Scientist: The target is a carrier domain-containing protein from a Pseudomonadota bacterium: MLSALTLDPDIRGVSLNPTDVVQNIIRILRTEFPVLLDIDLQPTTTLLSSGLLDSFAMVTLLASLEQGYAINVDADTLDVMLFETPESIASIVLDAKYHSKG

The starting design is an 84-residue minibinder: SKIERIRVIVELLAQFYPNKENAERFLEHLAELLSEGSEESVEKAVRYAELAMSHAERYFREHDPGKKDEVAELFRELIEVIRQ

The two are predicted to dock like this:
């Protein structure tokens, strides 16, 4: 079965489909932060206000997303609150991919 | 040295957080960027520290206001050192 993650030749296997991006972000969260393995992560699970991600984890997540999607997120326009849920984090990635492809 | 000063500041910041591994990974990211030595890498390190500070200011203001000023000052010192 061909995964949507294989459609981007620049970053190999990273999907531009919003639903697939959300699911990939959930996967990254569980991989990068083992304390989240006990949490049933949903697209709307609060991450910052719940305390599940701290100030440092948010940066680690951003660094992982920039590397995995081959993007450079514009810090001048980035609202920290966009890290609140997997859905809002996905909007960061999708905005960055849209603008980088031009 | 610059990286030693950064380590001390991040270790002080880590005392405000229950998960020390997150602070250690943050320090590793900063150290890696700064070892590259380019203006672009320094700018990225500043950006990461500013993002972390922005979250910390909001979080501590709402959940533990007695710690907010000290945490914010430590992040500002961190950013100043990164820029040096």
């Amino acid at each position: 079965m061909l995964s949507a993650l294989t459609l981007d030749p620049d970053i190999r296997g990273v999907s531009l489909n919003p639903t697939d991006v959300v699911q990939n972000i959930i996967r990254i969260l569980r991989t990068e932060f083992p304390v989240l393995l006990d949490i049933d992560l949903q697209p709307t699970t609060t991450l910052l206000s719940s305390g599940l991600l701290d100030s440092f984890a948010m940066v680690t997540l951003l660094a992982s997303l920039e590397q995995g999607y081959a993007i450079n997120v514009d810090a001048d326009t980035l609202d920290v609150m966009l890290f609140e849920t997997p859905e809002s984090i996905a909007s960061i990635v999708l905005d960055a991919k849209y603008h980088s492809k031009g | 040295s610059k990286i030693e000063r950064i380590r001390v500041i991040v270790e002080l910041l880590a005392q405000f957080y229950p998960n020390k591994e997150n602070a250690e990974r943050f320090l590793e990211h900063l150290a890696e960027l700064l070892s590259e030595g380019s203006e672009e890498s320094v700018e990225k390190a500043v950006r990461y520290a500013e993002l972390a500070m922005s979250h910390a200011e909001r979080y501590f203001r709402e959940h533990d206001p007695g710690k907010k000023d000290e945490v914010a000052e430590l992040f500002r010192e961190l950013i100043e050192v990164i820029r040096q």

Where do they meet?

Colleague: Mainly along a target helix bearing S55, F56, M58, V59, T60, L62 and A63, a largely nonpolar face flanked by acidic D54 and E66. The binder's Y17, A23, F26 and F75 gather around target F56, while its Y48, L51 and H55 lie along the helix and a neighboring patch that includes target V80. All the structures and binding effects we discuss are computed, and none is measured.

Scientist: Take the starting design as the parent. What does Y17->D/R47->K/A56->E do to it?

Colleague: That mutant is predicted to bind much more weakly. Y17, on a binder loop, covers target D54, S55 and F56 and hydrogen-bonds to S55. Aspartate keeps only the D54 contact, putting two negative charges together. Binder K47 gains a salt bridge to target E66, and binder E56 a hydrogen bond to target S55. Losing the ring and adding repulsion probably outweighs these gains, though no substitution is isolated.

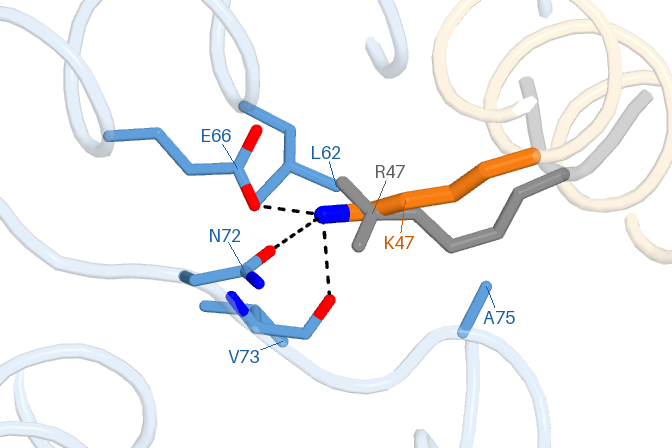
R47->K near target E66, N72, V73 and A75, with the old side chain gray, the new one orange and target residues blue. Here and below, any dashes link polar atoms that lie close in one sampled model; the text follows the consensus of the predictions, so the two can differ.

Scientist: What about L13->F/Y17->L/A52->S?

Colleague: The modelled interaction gets far weaker. F13, in the binder's first helix, reaches target S55 and F56, and binder S52 hydrogen-bonds to the backbone of that serine. L17 still touches target D54 and F56, but lacks tyrosine's hydroxyl and loses S55. That loss may matter, or the larger F13 may fit poorly.

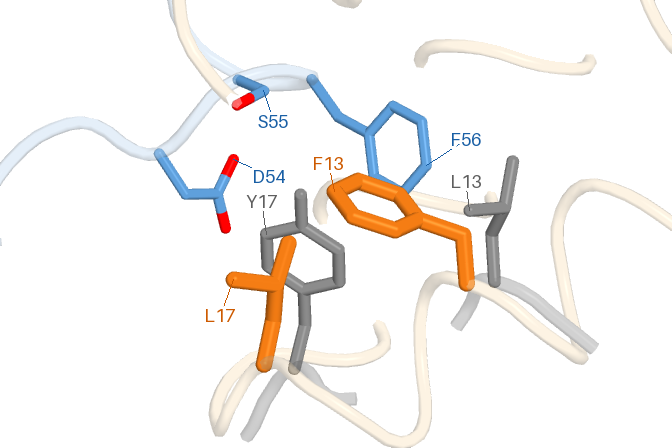
Y17->L and L13->F beside target D54, S55 and F56.

Scientist: And Y17->A/L51->T/F75->A?

Colleague: Predicted binding is reduced. Binder A17 retains only target F56, which binder position 75 no longer reaches. L51, in the third helix, lies against target M58, L78, V80 and F83, whereas the smaller, more polar threonine meets only target L62. Less buried nonpolar surface is a likely cause.

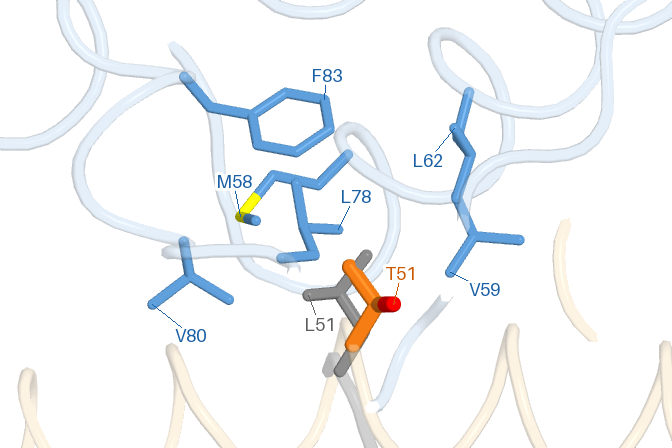
L51->T among target M58, L62, L78, V80 and F83.

Scientist: How does K44->S fare, in the third helix?

Colleague: It is predicted to be tolerated, with no gain, so the parent stays. Serine gives up the lysine's salt bridge to target E66. That pairing seems to contribute little, as is common where water competes for both charges.

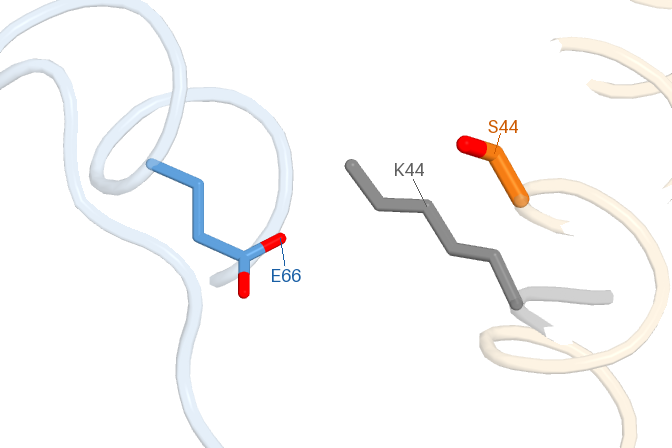
K44->S opposite target E66.

Scientist: And H29->L, in the second helix?

Colleague: This mutant is predicted to bind more tightly and becomes the parent. Histidine rests on target T60 alone, while leucine touches both T60 and A63. Their methyl groups plausibly suit an aliphatic partner better than a polar ring. The gain comes even though binder R25 loses its salt bridge to target E32.

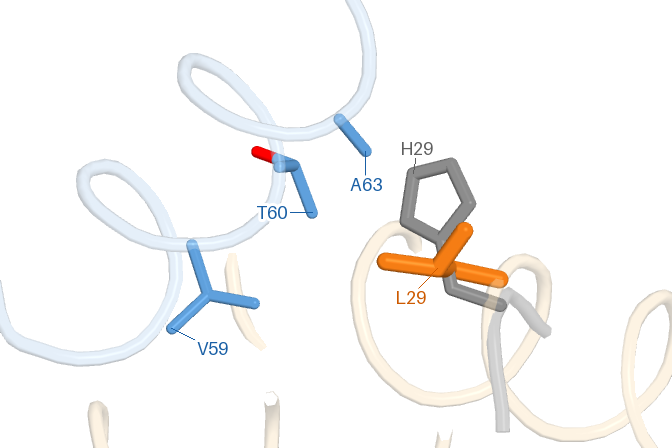
H29->L facing target V59, T60 and A63.

Scientist: With L29 in place, what does F75->D do?

Colleague: Predicted binding is essentially unchanged. Aspartate at this fourth-helix position makes no lasting contact, so target F56 loses one aromatic neighbor. That contact appears dispensable, perhaps because other binder residues still cover the ring.

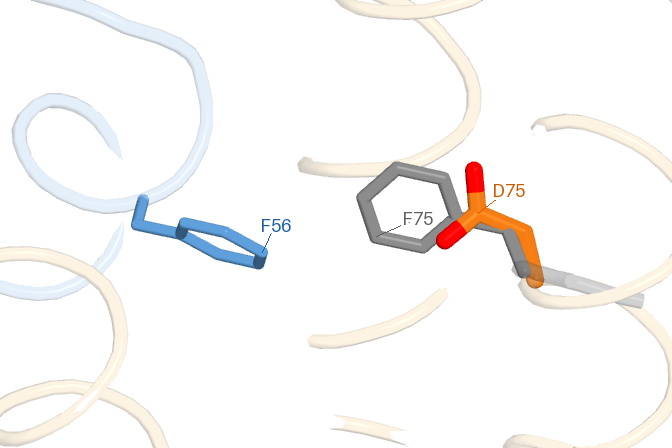
F75->D near target F56.

Scientist: What about A52->S by itself?

Colleague: It is computed to be neutral. Serine keeps alanine's contact with target S55 and adds a hydrogen bond to its backbone, which may only repay the cost of taking a hydroxyl out of water. This suggests the earlier mutant containing S52 suffered from its changes at binder positions 13 or 17.

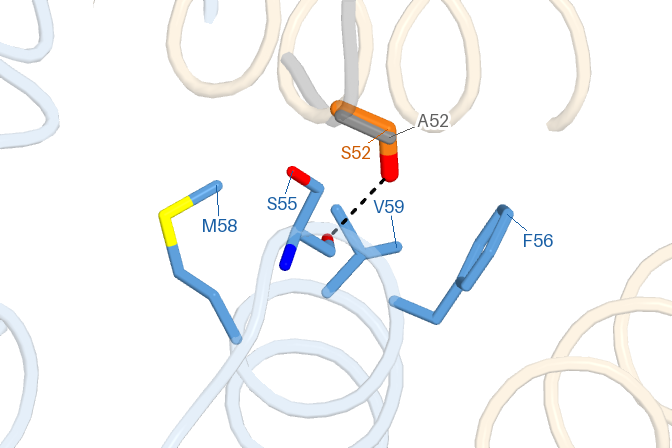
A52->S beside target S55, F56, M58 and V59.

Scientist: How does N22->Q/F26->D/F75->A compare with the parent?

Colleague: The combination is predicted to be severely damaging. In the binder's second helix, N22 hydrogen-bonds to target D54; the longer glutamine loses that bond and settles against target F33, F56 and A57. Binder D26 hydrogen-bonds to target T60 but brings a charge against F56 and V59, where phenylalanine offered a nonpolar ring. Binder position 75 again loses its contact. The changes at 22 and 26 are the likelier causes.

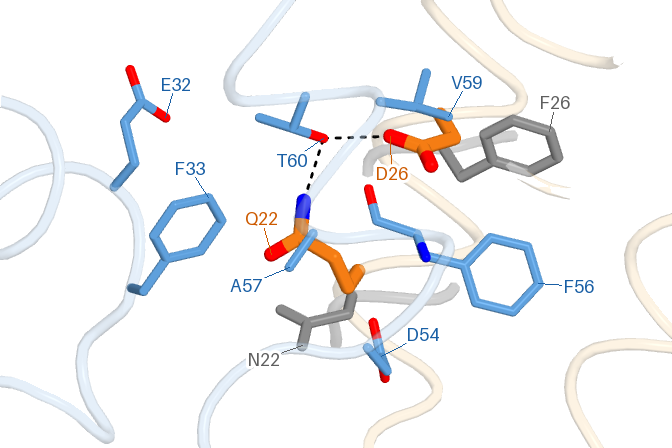
N22->Q and F26->D near target F33, D54, F56, V59 and T60.

Scientist: And E39->P, in the third helix?

Colleague: The modelled interaction stays about the same. Neither side chain has a persistent contact with the target. Proline often disrupts helices, but this position is near the helix's beginning, where it is more easily accommodated.

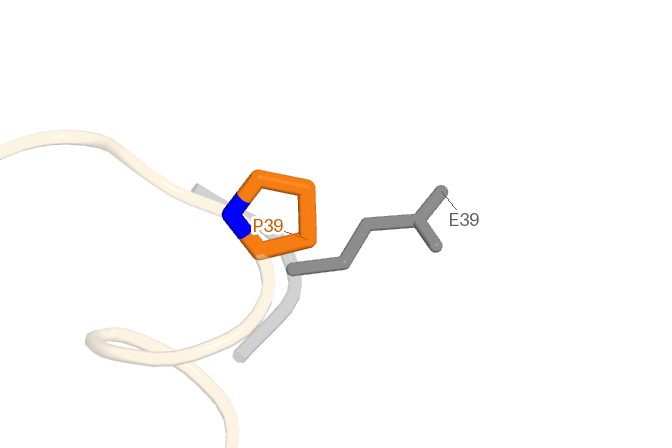
E39->P, with no target residue close enough to be drawn.

Scientist: What does F26->D do alone?

Colleague: It is computed to be unfavorable. Aspartate still touches target F56 and V59 and hydrogen-bonds to T60, while binder L29 loses its hold on T60. One hydrogen bond probably cannot pay for a carboxylate on this greasy surface. The predicted loss is smaller than in the triple mutant, so the accompanying substitutions seem to add harm there.

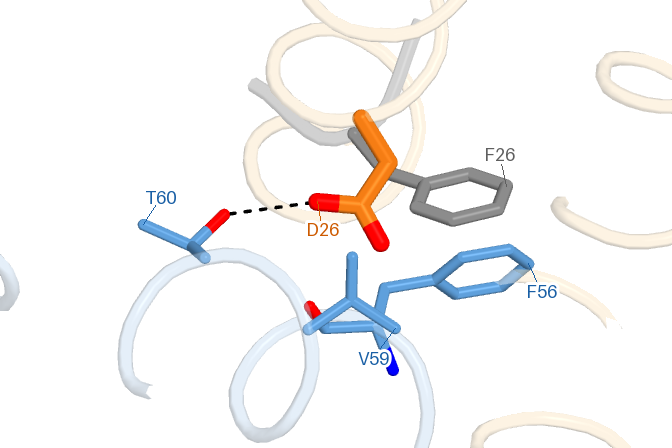
F26->D against target F56, V59 and T60.

Scientist: What happens with L29->Y?

Colleague: The mutant is predicted to bind more weakly. Tyrosine keeps target A63 but loses T60. Its long, flat side chain apparently cannot settle against both as branched leucine does.

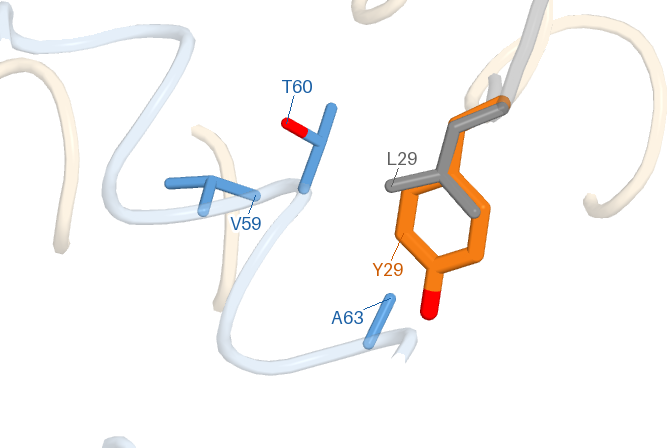
L29->Y next to target V59, T60 and A63.

Scientist: And L29->N/S54->K/Y59->S?

Colleague: Together they leave predicted binding about level. Binder N29 replaces leucine's nonpolar contacts with a hydrogen bond to target T60. In the third helix, K54 reaches target V80, which serine only grazes, and binder position 59 stays out of contact. Salt bridges to target E32 and E66 also appear. Asparagine may be an adequate partner for T60, or the other gains may hide a loss.

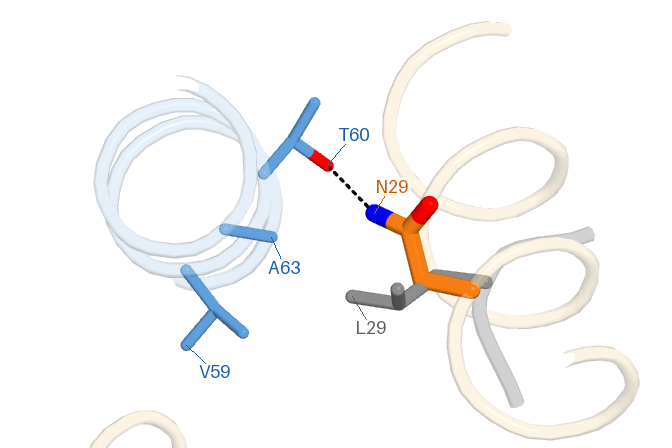
L29->N by target V59, T60 and A63.

Scientist: How about L29->F?

Colleague: Predicted binding drops. Like tyrosine, phenylalanine touches target A63 and misses T60, although binder F26 picks up that threonine. Since both rings behave alike, their bulk or shape is a likelier problem than tyrosine's hydroxyl.

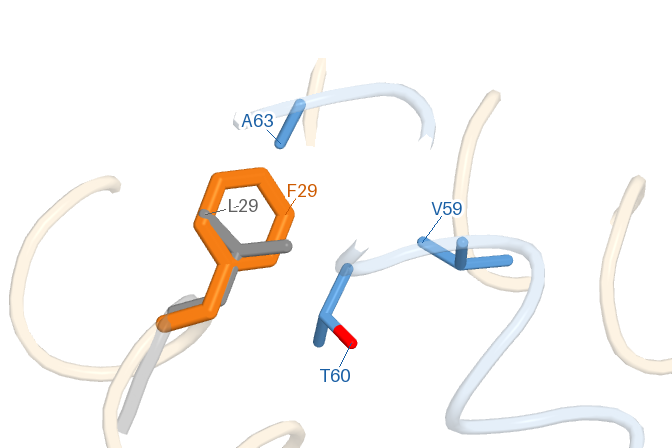
L29->F opposite target V59, T60 and A63.

Scientist: What does R47->S/S54->R/H55->D do in the third helix?

Colleague: The modelled interaction gets stronger, and this mutant becomes the parent. Binder S47 trades arginine's salt bridge with target D76 for a hydrogen bond. Binder R54 reaches the backbone of target A75 and L78, where carbonyls suit its hydrogen-bond donors. Binder D55 keeps histidine's hydrogen bond to target S55 and contact with M58, leaves target L48 and D54, and touches V80. The new polar contacts may fit better, but no single substitution can take the credit.

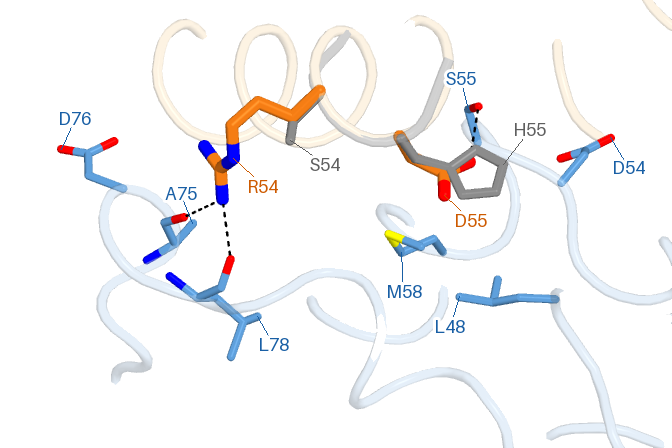
H55->D and S54->R near target S55, M58, A75 and L78.

Scientist: From that parent, what about N19->Y/E50->G/R54->K?

Colleague: These are predicted to be tolerated, without improvement. Y19, on a binder loop, gains contact with target V35, and glycine at binder position 50 removes a negative charge near target D76. Binder K54 hydrogen-bonds to the backbone of target A75, D76 and L78, so lysine seems able to fill arginine's role. The contacts don't explain why the apparent gains bring no benefit.

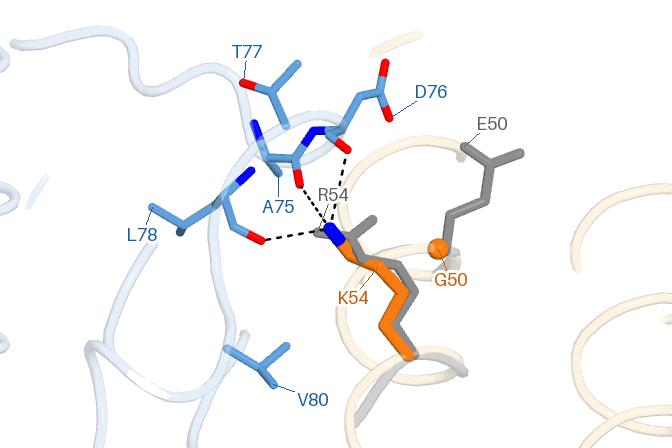
R54->K and E50->G beside target A75, D76, L78 and V80.

Scientist: And K44->A/R54->I/R58->L?

Colleague: Predicted binding hardly moves. Binder A44 loses lysine's bonds to target E66 and N72, and binder I54 exchanges the backbone hydrogen bonds for nonpolar contact with target V80. Binder L58, like arginine, only brushes the target. Meanwhile binder L51 shifts from target M58 and V59 to A75, L78 and V80. New packing may compensate, so the hydrogen bonds from R54 don't look essential.

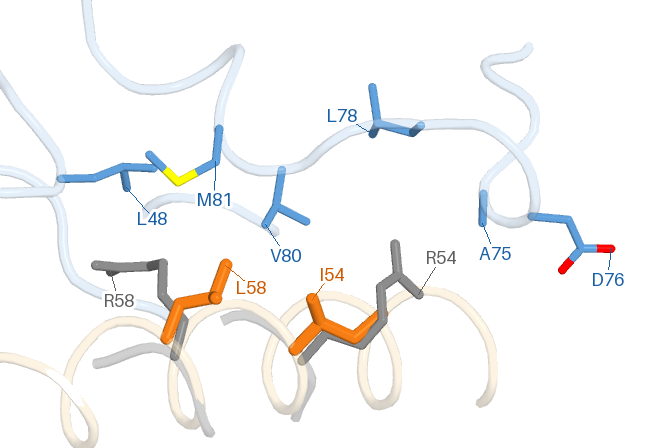
R54->I and R58->L near target A75, L78, V80 and M81.

Scientist: What does R25->A do in the second helix?

Colleague: The modelled interaction is much the same. Arginine's hydrogen bond to the backbone of target E32 disappears, and alanine only skims target T60. This peripheral bond evidently adds little.

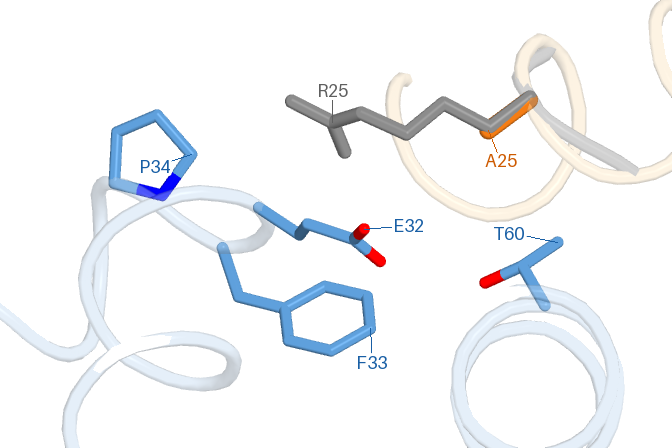
R25->A near target E32 and T60.

Scientist: And F26->Y?

Colleague: That substitution is computed to be neutral. Tyrosine lies on target F56 and V59 just as phenylalanine does. Set beside the aspartate result, this suggests that the ring is what counts and that there is room for a hydroxyl.

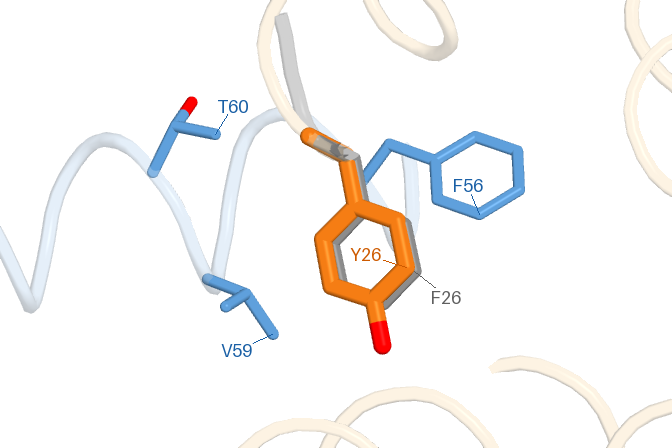
F26->Y against target F56, V59 and T60.

Scientist: What about E50->Y?

Colleague: Predicted binding is unchanged. Tyrosine replaces a glutamate near target D76 and rests against that aspartate. As in the mutant with glycine here, removing the like charge brings no net gain, so the repulsion is probably mild.

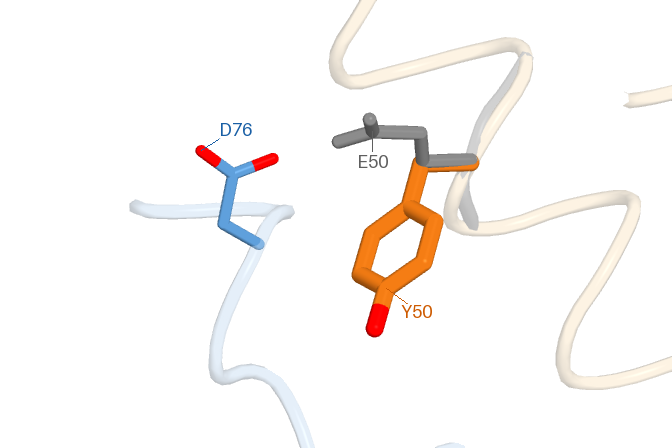
E50->Y next to target D76.

Scientist: Which design is best overall?

Colleague: The one carrying H29->L/R47->S/S54->R/H55->D. It is predicted to bind much more tightly than the starting design, and its interface is modelled with confidence. Its sequence is: SKIERIRVIVELLAQFYPNKENAERFLELLAELLSEGSEESVEKAVSYAELAMRDAERYFREHDPGKKDEVAELFRELIEVIRQ

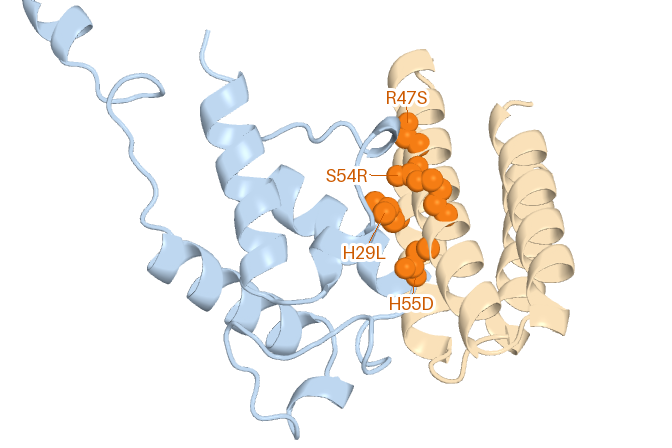
The final complex, with the target pale blue, the binder pale orange and side chains that differ from the start as orange spheres.

Scientist: So what does this target want from a binder?

Colleague: The predictions favor close coverage of the target helix running from S55 to A63. That means an aromatic ring at binder position 26, over target F56 and V59, and leucine at 29, spanning target T60 and A63. They also favor keeping binder Y17, with its ring on target F56 and its hydrogen bond to S55. Every mutant lacking it has weaker predicted binding, though each carries other substitutions too.

Binder N22, bonded to target D54, and L51, on the target's nonpolar patch, look worth keeping on similarly indirect evidence. Binder Y48 lies across target V59, L62 and A63 and bonds to E66, but is never varied. Binder S47, R54 and D55 are favored as a set, supplying hydrogen bonds to target D76, the nearby backbone and S55.

The predictions argue against aspartate at binder position 26, large rings at 29 and probably an acid at 17, beside target D54. Binder positions 25, 44, 50 and 75 are more permissive, and an extra hydrogen bond or salt bridge is no guarantee of tighter predicted binding.